# A nanobody against a DUF503 protein

An aspartate, short and negatively charged, sits near the start of the last strand of a DUF503 domain-containing protein from Gammaproteobacteria. This protein, of which the sequence shown may be a single domain, is the target, and the binder is a nanobody.

Target: MEPPHVGVMTLHFQVYGCETVRDKKRVFAPMRRIWGKEPDLAVAEIADQDDPGLATWSVVTTGPDPQLLQHRLQEVEKAILARIDAPILDTKVEID

Starting nanobody: QVQLQESGGGLVQAGGSLRLSCAASGGRFVLQVMAWFRQAPGKAREFAAGISTGDGSTDYEDSVKGRFTISRDNAKNTMYLQMNSLKPEDTAVYYCAASSSRYIKNPRPEDVWEYWGKGTQVTVSS

A model of the two together, with the target as the first chain:
Amino acid sequence: MEPPHVGVMTLHFQVYGCETVRDKKRVFAPMRRIWGKEPDLAVAEIADQDDPGLATWSVVTTGPDPQLLQHRLQEVEKAILARIDAPILDTKVEID
Amino acid sequence: QVQLQESGGGLVQAGGSLRLSCAASGGRFVLQVMAWFRQAPGKAREFAAGISTGDGSTDYEDSVKGRFTISRDNAKNTMYLQMNSLKPEDTAVYYCAASSSRYIKNPRPEDVWEYWGKGTQVTVSS
């Protein structure tokens, strides 16, 4: 049996209009509420937690087909762009 | 550690065709965009064509549009440039370029590209 593959997407955001980290947490609340509840995803803020002007989030998924993982992560990124009120500066994707 | 290897260059008569290949290997991150640049003798290296590895969207320099077609084989992590109706002005070293960044606003400058191949010579005789 082949081991499962792991896909890791790292999103780097610029955040505007937040004076405090609490303001920023409100902007990113949908990350956990929506994608953090998907059974195939794990979602966490992994850097810049104390900077109200930046945010770095990780989305992790697993499965038997690396091309499907890449497609899944692209779909999630599109949904995040449509819902989170902050521009993405960069996205990096690792498979395995 | 990303390695880009071009192949398919050679000598061809004007009006002829060549197909270039660029095989990508290694590296930690998925390559998000790939491109072909070319450098004619005595000239700066210039963008010819680019492709997104995600949705397959393409961009072409005006002088090659309609004659060159960029494509990608997702399973082989290989990019191609089909060059038709070749002209002596197309004579150049052709370079494969790639980046793990999806958010390249302008692909024309060389400095936005992270990885480069060694190049393959294309010579078009009249």

All structures and changes in binding described here are computed, and none has been checked by experiment. Residues are numbered sequentially along each chain, without antibody numbering conventions. Each variant is made from the best design so far and compared with it. The starting nanobody has no reliably predicted position on the target.

## The CDR1 and CDR3 loops

Leu31Pro, in the binder's CDR1, scores below the starting design. Proline restricts the backbone, but neither design docks convincingly, so no contact explains the result.

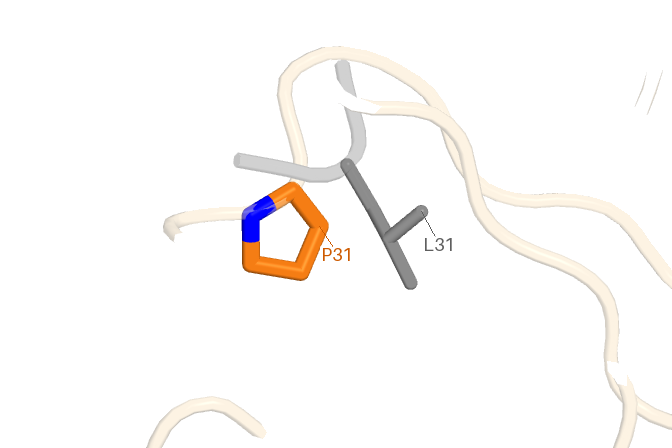
Leu31Pro has no target residue near enough to draw; in all close-ups the old side chain is gray, the new one orange and the target's residues blue. Each close-up shows one of several predicted models, with close polar atoms joined by dashes; the text goes by what most predictions agree on, which may be fewer bonds.

Arg28Tyr + Ser100Tyr + Arg102Phe + Tyr103Ser, spanning CDR1 and CDR3, also scores below the start. The set removes positive charge and redistributes aromatic rings. The binding position remains uncertain, and no single replacement can be blamed.

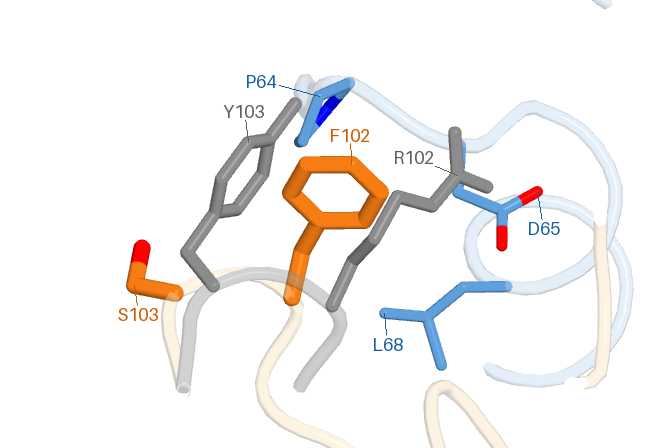
Tyr103Ser and Arg102Phe, with the old binder laid onto the new pose, near target Pro64, Asp65 and Leu68.

Arg28Lys + Phe29Ala + Gln32Met, all in CDR1, scores above the start and becomes the best design so far. A definite complex now appears along the target's last strand. Binder Lys28 lies against target Glu94 and Asp96, acidic neighbours that suit its charge, and forms a backbone-to-backbone hydrogen bond with Ile95. Ala29 only grazes target Val93 and Glu94, while the nonpolar Met32 rests on Val93. The three replacements share the credit and are carried forward.

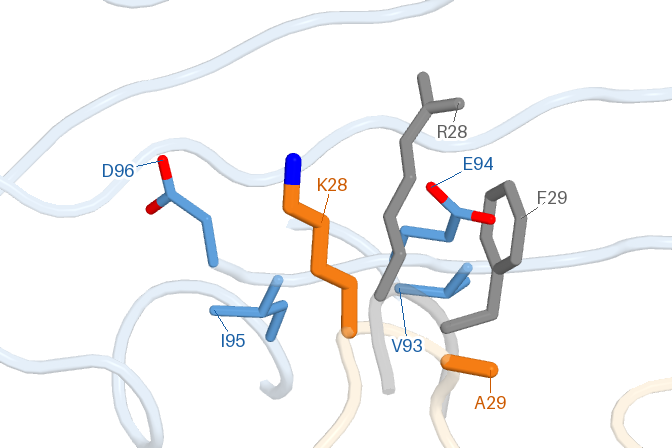
Arg28Lys and Phe29Ala, with the old binder laid onto the new pose, beside target Val93, Glu94, Ile95 and Asp96.

## Along the target's last strand

With Val30Ala, in CDR1, the design scores far below the best so far. The binder's valine covers target Gln70, Val93 and Ile95, and its backbone hydrogen-bonds to that of Val93. With alanine, the complex is no longer reliably predicted. Alanine could make the same backbone bond, so the likely cause is the loss of nonpolar bulk.

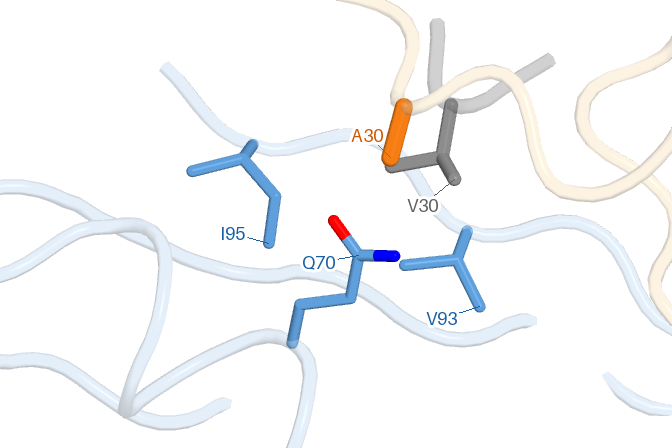
Val30Ala beside target Gln70, Val93 and Ile95.

Glu114Arg, in CDR3, likewise scores far below the best design so far. The binder's glutamate forms a salt bridge with target Lys92, whereas the arginine variant finds no convincing position. Turning an attraction into a repulsion between positive charges is a plausible reason.

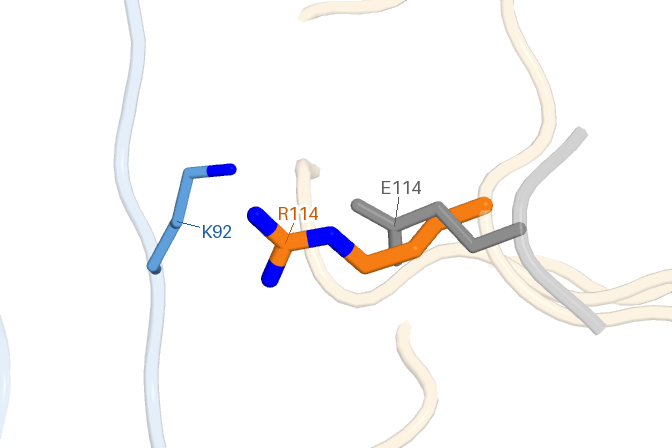
Glu114Arg beside target Lys92.

Ser101Thr, also in CDR3, scores below the best so far. The binder's serine hydrogen-bonds to target Asp90, the aspartate near the start of the strand. Threonine keeps a hydroxyl, yet the docking becomes uncertain, perhaps because the extra methyl on its beta carbon fits poorly.

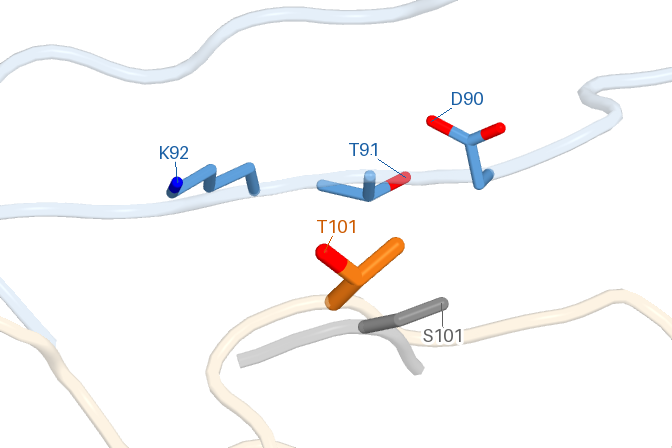
Ser101Thr beside target Asp90, Thr91 and Lys92.

## The neighbouring helix and the surrounding loops

Gly54Trp, in CDR2, scores above the best design so far and is kept. Glycine makes no lasting contact, but tryptophan lies against Gln70, Leu73 and Gln74 of a target helix and Val93 of the strand. It also hydrogen-bonds to target Glu77 and, through backbone, to Gln74. A large ring with a polar NH seems well suited to this mixed surface.

Elsewhere, binder Met32 and Arg102 come to rest on target Thr91, with Arg102 adding a backbone-to-backbone bond there. Binder Val30 loses touch with target Gln70, and binder Tyr103 gives up a hydrogen bond to Glu77.

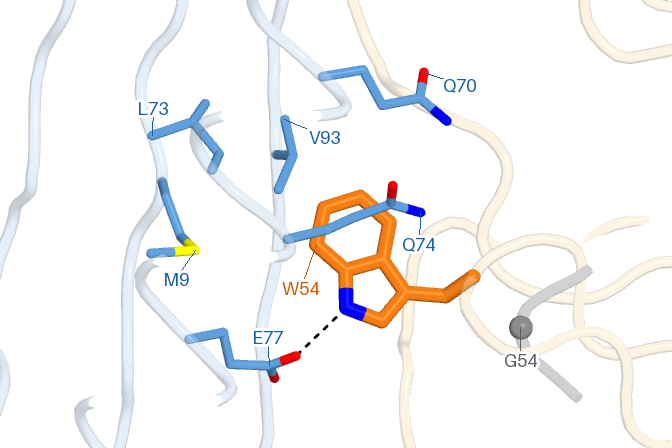
Gly54Trp among target Met9, Gln70, Leu73, Gln74, Glu77 and Val93.

The combination Val30Ser + Met32Leu + Ser101Gly + Tyr103Val scores far below the best so far. All four original residues touch the strand: Val30 at target Val93 and Ile95, Met32 from Thr91 to Val93, Ser101 at Asp90, and Tyr103 from Ile88 to Asp90. No dependable complex remains. The loss of bulk at binder position 30 recalls Val30Ala, but the effects cannot be separated.

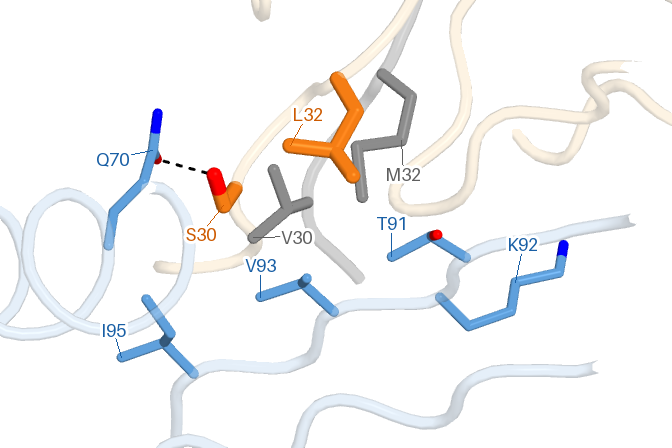
Val30Ser and Met32Leu beside target Gln70, Thr91, Lys92, Val93 and Ile95.

Pro109Ala, in CDR3, scores above the best design so far and is carried forward. Neither residue touches the target consistently, so contacts do not explain the gain. Removing the proline ring may let the loop settle differently.

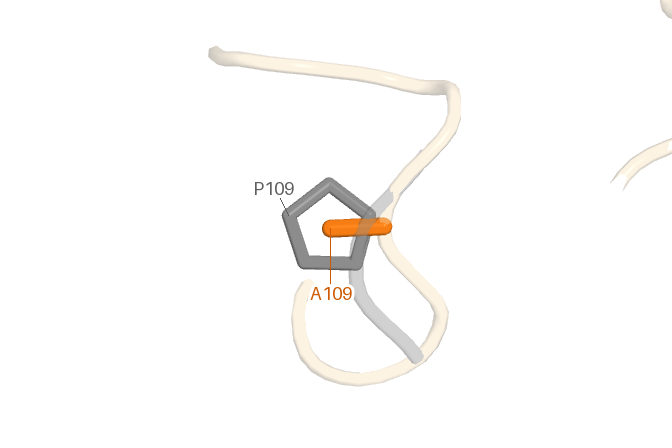
Pro109Ala, with no target residue near enough to draw.

Ser100Ala, in the same loop, scores about level with the best so far and is not adopted. Both residues merely brush target Thr91 and Lys92, which suggests that the hydroxyl does little here.

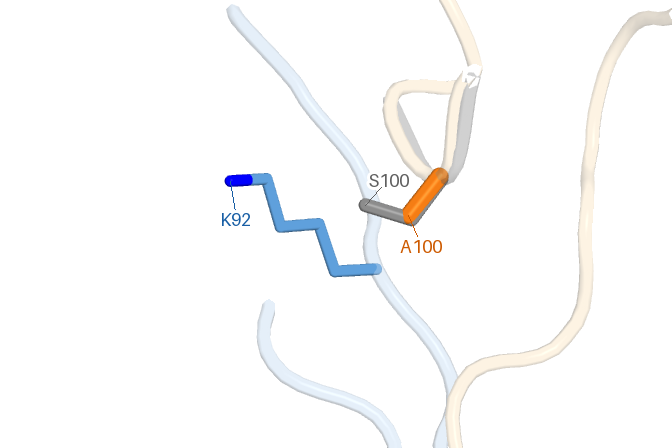
Ser100Ala beside target Lys92.

Ser101Gln scores below the best design so far. Glutamine lies against target Asp90 without making serine's hydrogen bond. It may be too long to position its amide for so close a partner.

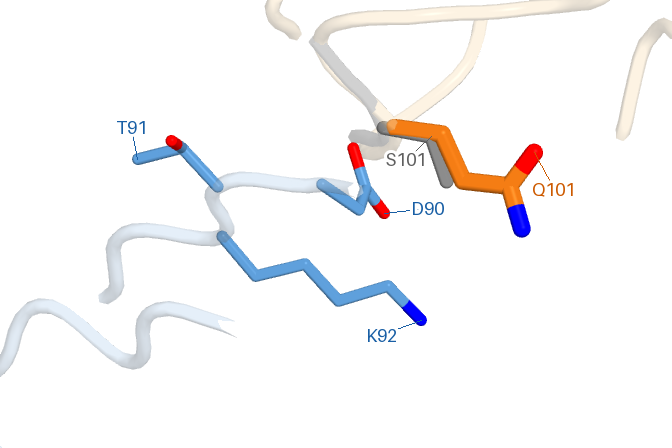
Ser101Gln beside target Asp90, Thr91 and Lys92.

Leu31Pro + Ser52Asp + Ser100Ala + Val112Thr, spread over all three CDRs, scores far above the best so far and takes its place. Binder positions 31, 52 and 112 make no persistent contact before or after, and position 100 still only brushes target Thr91 and Lys92. The contact changes occur elsewhere. Binder Trp54 reaches target Met9 and trades packing on Gln70 for a hydrogen bond to it. Binder Val30 regains Gln70, while Met32 leaves Thr91 and Lys92.

The gain may therefore come from loop shape, though it cannot be assigned to one replacement. Leu31Pro alone was unfavorable in the starting design, so a replacement that loses by itself can still belong to a successful set.

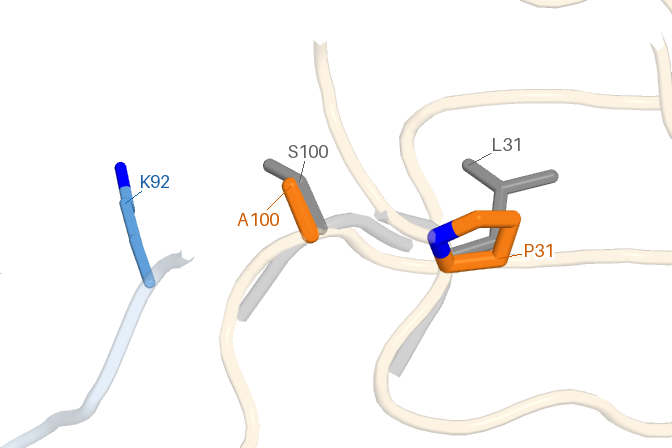
Ser100Ala and Leu31Pro, shown with target Lys92.

## CDR3 around target Asp90

Ser101Val scores far below the best design so far. Valine touches target Asp90 but offers its carboxylate only a nonpolar surface, and it shares threonine's branched beta carbon. The disturbance spreads: binder Arg102 loses its backbone hydrogen bond to Asp90 and its packing on Thr91, and Trp54 loses its bond to target Gln70.

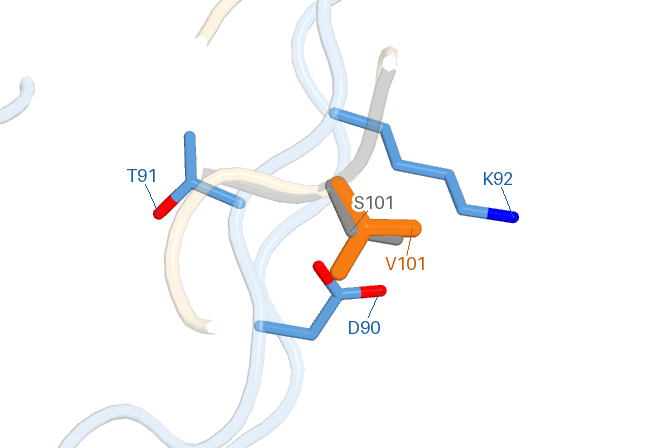
Ser101Val beside target Asp90, Thr91 and Lys92.

With Tyr103Val, the design again scores far below the best so far. The binder's tyrosine covers target Ile88, Asp90 and Thr91, and by this stage it once more hydrogen-bonds to Glu77. Valine keeps the backbone hydrogen bond to Asp90 but packs only against Leu89, apparently too short to span strand and helix. The Trp54 bond to target Gln70 and the Arg102 packing on Thr91 also disappear.

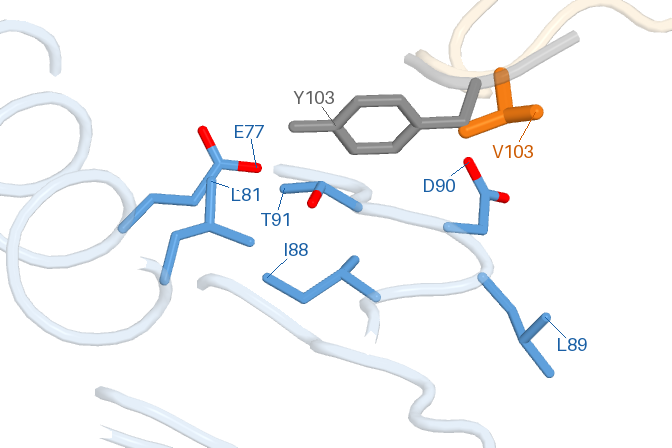
Tyr103Val among target Glu77, Leu81, Ile88, Leu89, Asp90 and Thr91.

Ser101Asn scores roughly even with the best design so far, which keeps its serine. Asparagine rests on target Asp90 without the hydrogen bond, and binder Trp54 gains packing on target Gln70. Serine's bond thus appears dispensable if the substitute is compact, polar and unbranched at the beta carbon.

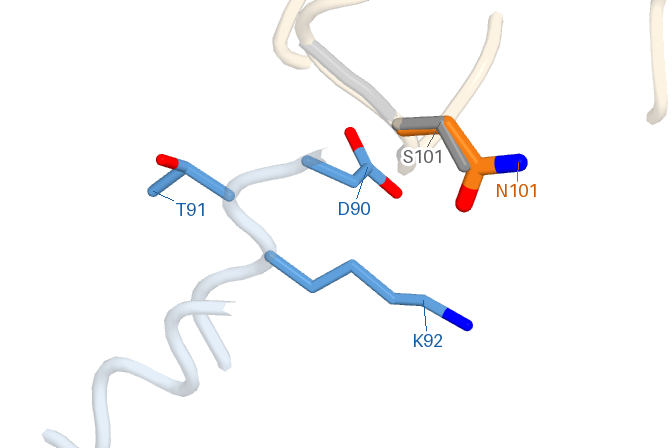
Ser101Asn beside target Asp90, Thr91 and Lys92.

The reversion Ala100Ser scores on a par with the best so far, and alanine stays. The faint contact with target Thr91 and Lys92 is unchanged. This suggests that Ser100Ala contributed little to the gain of the set that introduced it.

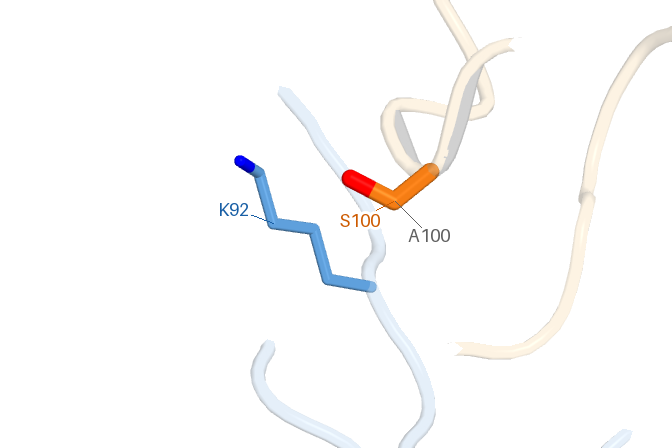
Ala100Ser beside target Lys92.

Tyr103Phe scores below the best design so far. Phenylalanine retains packing on target Ile88 and Asp90 and the backbone bond to Asp90, and exchanges Thr91 for Leu89. Without a hydroxyl, it cannot hydrogen-bond to target Glu77. Binder Trp54 now bonds to that glutamate instead of packing on it, and loses its Met9 contact and Gln70 bond. The penalty is smaller than with valine, suggesting that ring and hydroxyl both contribute.

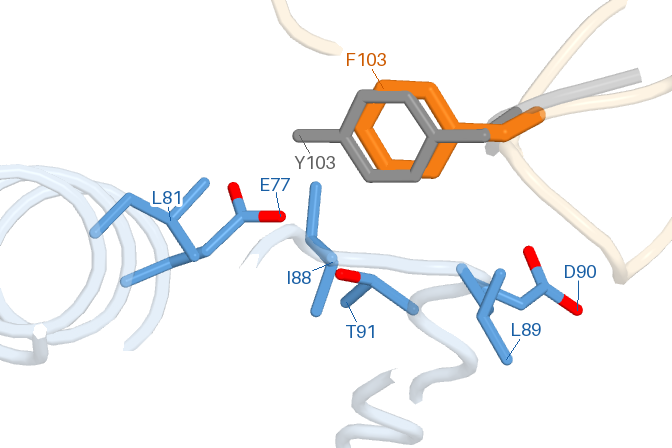
Tyr103Phe among target Glu77, Leu81, Ile88, Leu89, Asp90 and Thr91.

Ser101Lys scores below the best so far. Lysine lies against target Asp90 and Lys92, and binder Trp54 picks up contact with Thr91, but serine's hydrogen bond is lost and no salt bridge replaces it. As with glutamine, length may be the obstacle, compounded here by the like charge of Lys92.

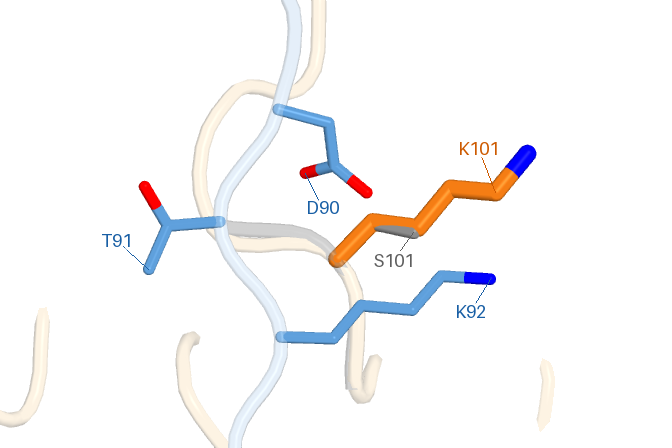
Ser101Lys beside target Asp90, Thr91 and Lys92.

## The whole interface

The best design overall carries Arg28Lys + Phe29Ala + Leu31Pro + Gln32Met + Ser52Asp + Gly54Trp + Ser100Ala + Pro109Ala + Val112Thr. It scores far above the start, and its interface is predicted with confidence.

Final nanobody: QVQLQESGGGLVQAGGSLRLSCAASGGKAVPMVMAWFRQAPGKAREFAAGIDTWDGSTDYEDSVKGRFTISRDNAKNTMYLQMNSLKPEDTAVYYCAASASRYIKNPRAEDTWEYWGKGTQVTVSS

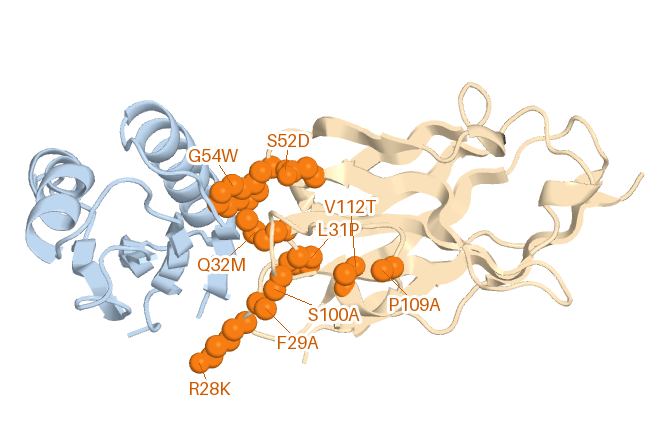
The final complex, with the target pale blue, the binder pale orange and the side chains that differ from the start as orange spheres.

The predictions favor a binder that follows the target's last strand and reaches onto the adjacent helix. At one end, binder Lys28 and Val30 pair through their backbones with target Ile95 and Val93, and Met32 rests on Val93. Position 30 appears to need valine's nonpolar bulk. At position 54, a large aromatic ring is favored, packing on target Met9, Leu73, Gln74, Glu77 and Val93 and hydrogen-bonding to Gln70. Binder framework residue Asn74 adds a backbone hydrogen bond to target Gln67.

Around target Asp90, the predictions favor serine or asparagine at binder position 101 and tyrosine at 103, whose hydroxyl reaches Glu77. Between them, binder Arg102, never replaced on its own, forms a salt bridge with target Glu77 and backbone bonds with Asp90 and Thr91. Position 100 accepts serine or alanine.

The changes to avoid, on these predictions, are shrinking binder position 30, placing long or beta-branched side chains at 101, and removing the ring or hydroxyl at 103. Arginine at 114 is also disfavored, although the glutamate's salt bridge to target Lys92 is not among the final contacts.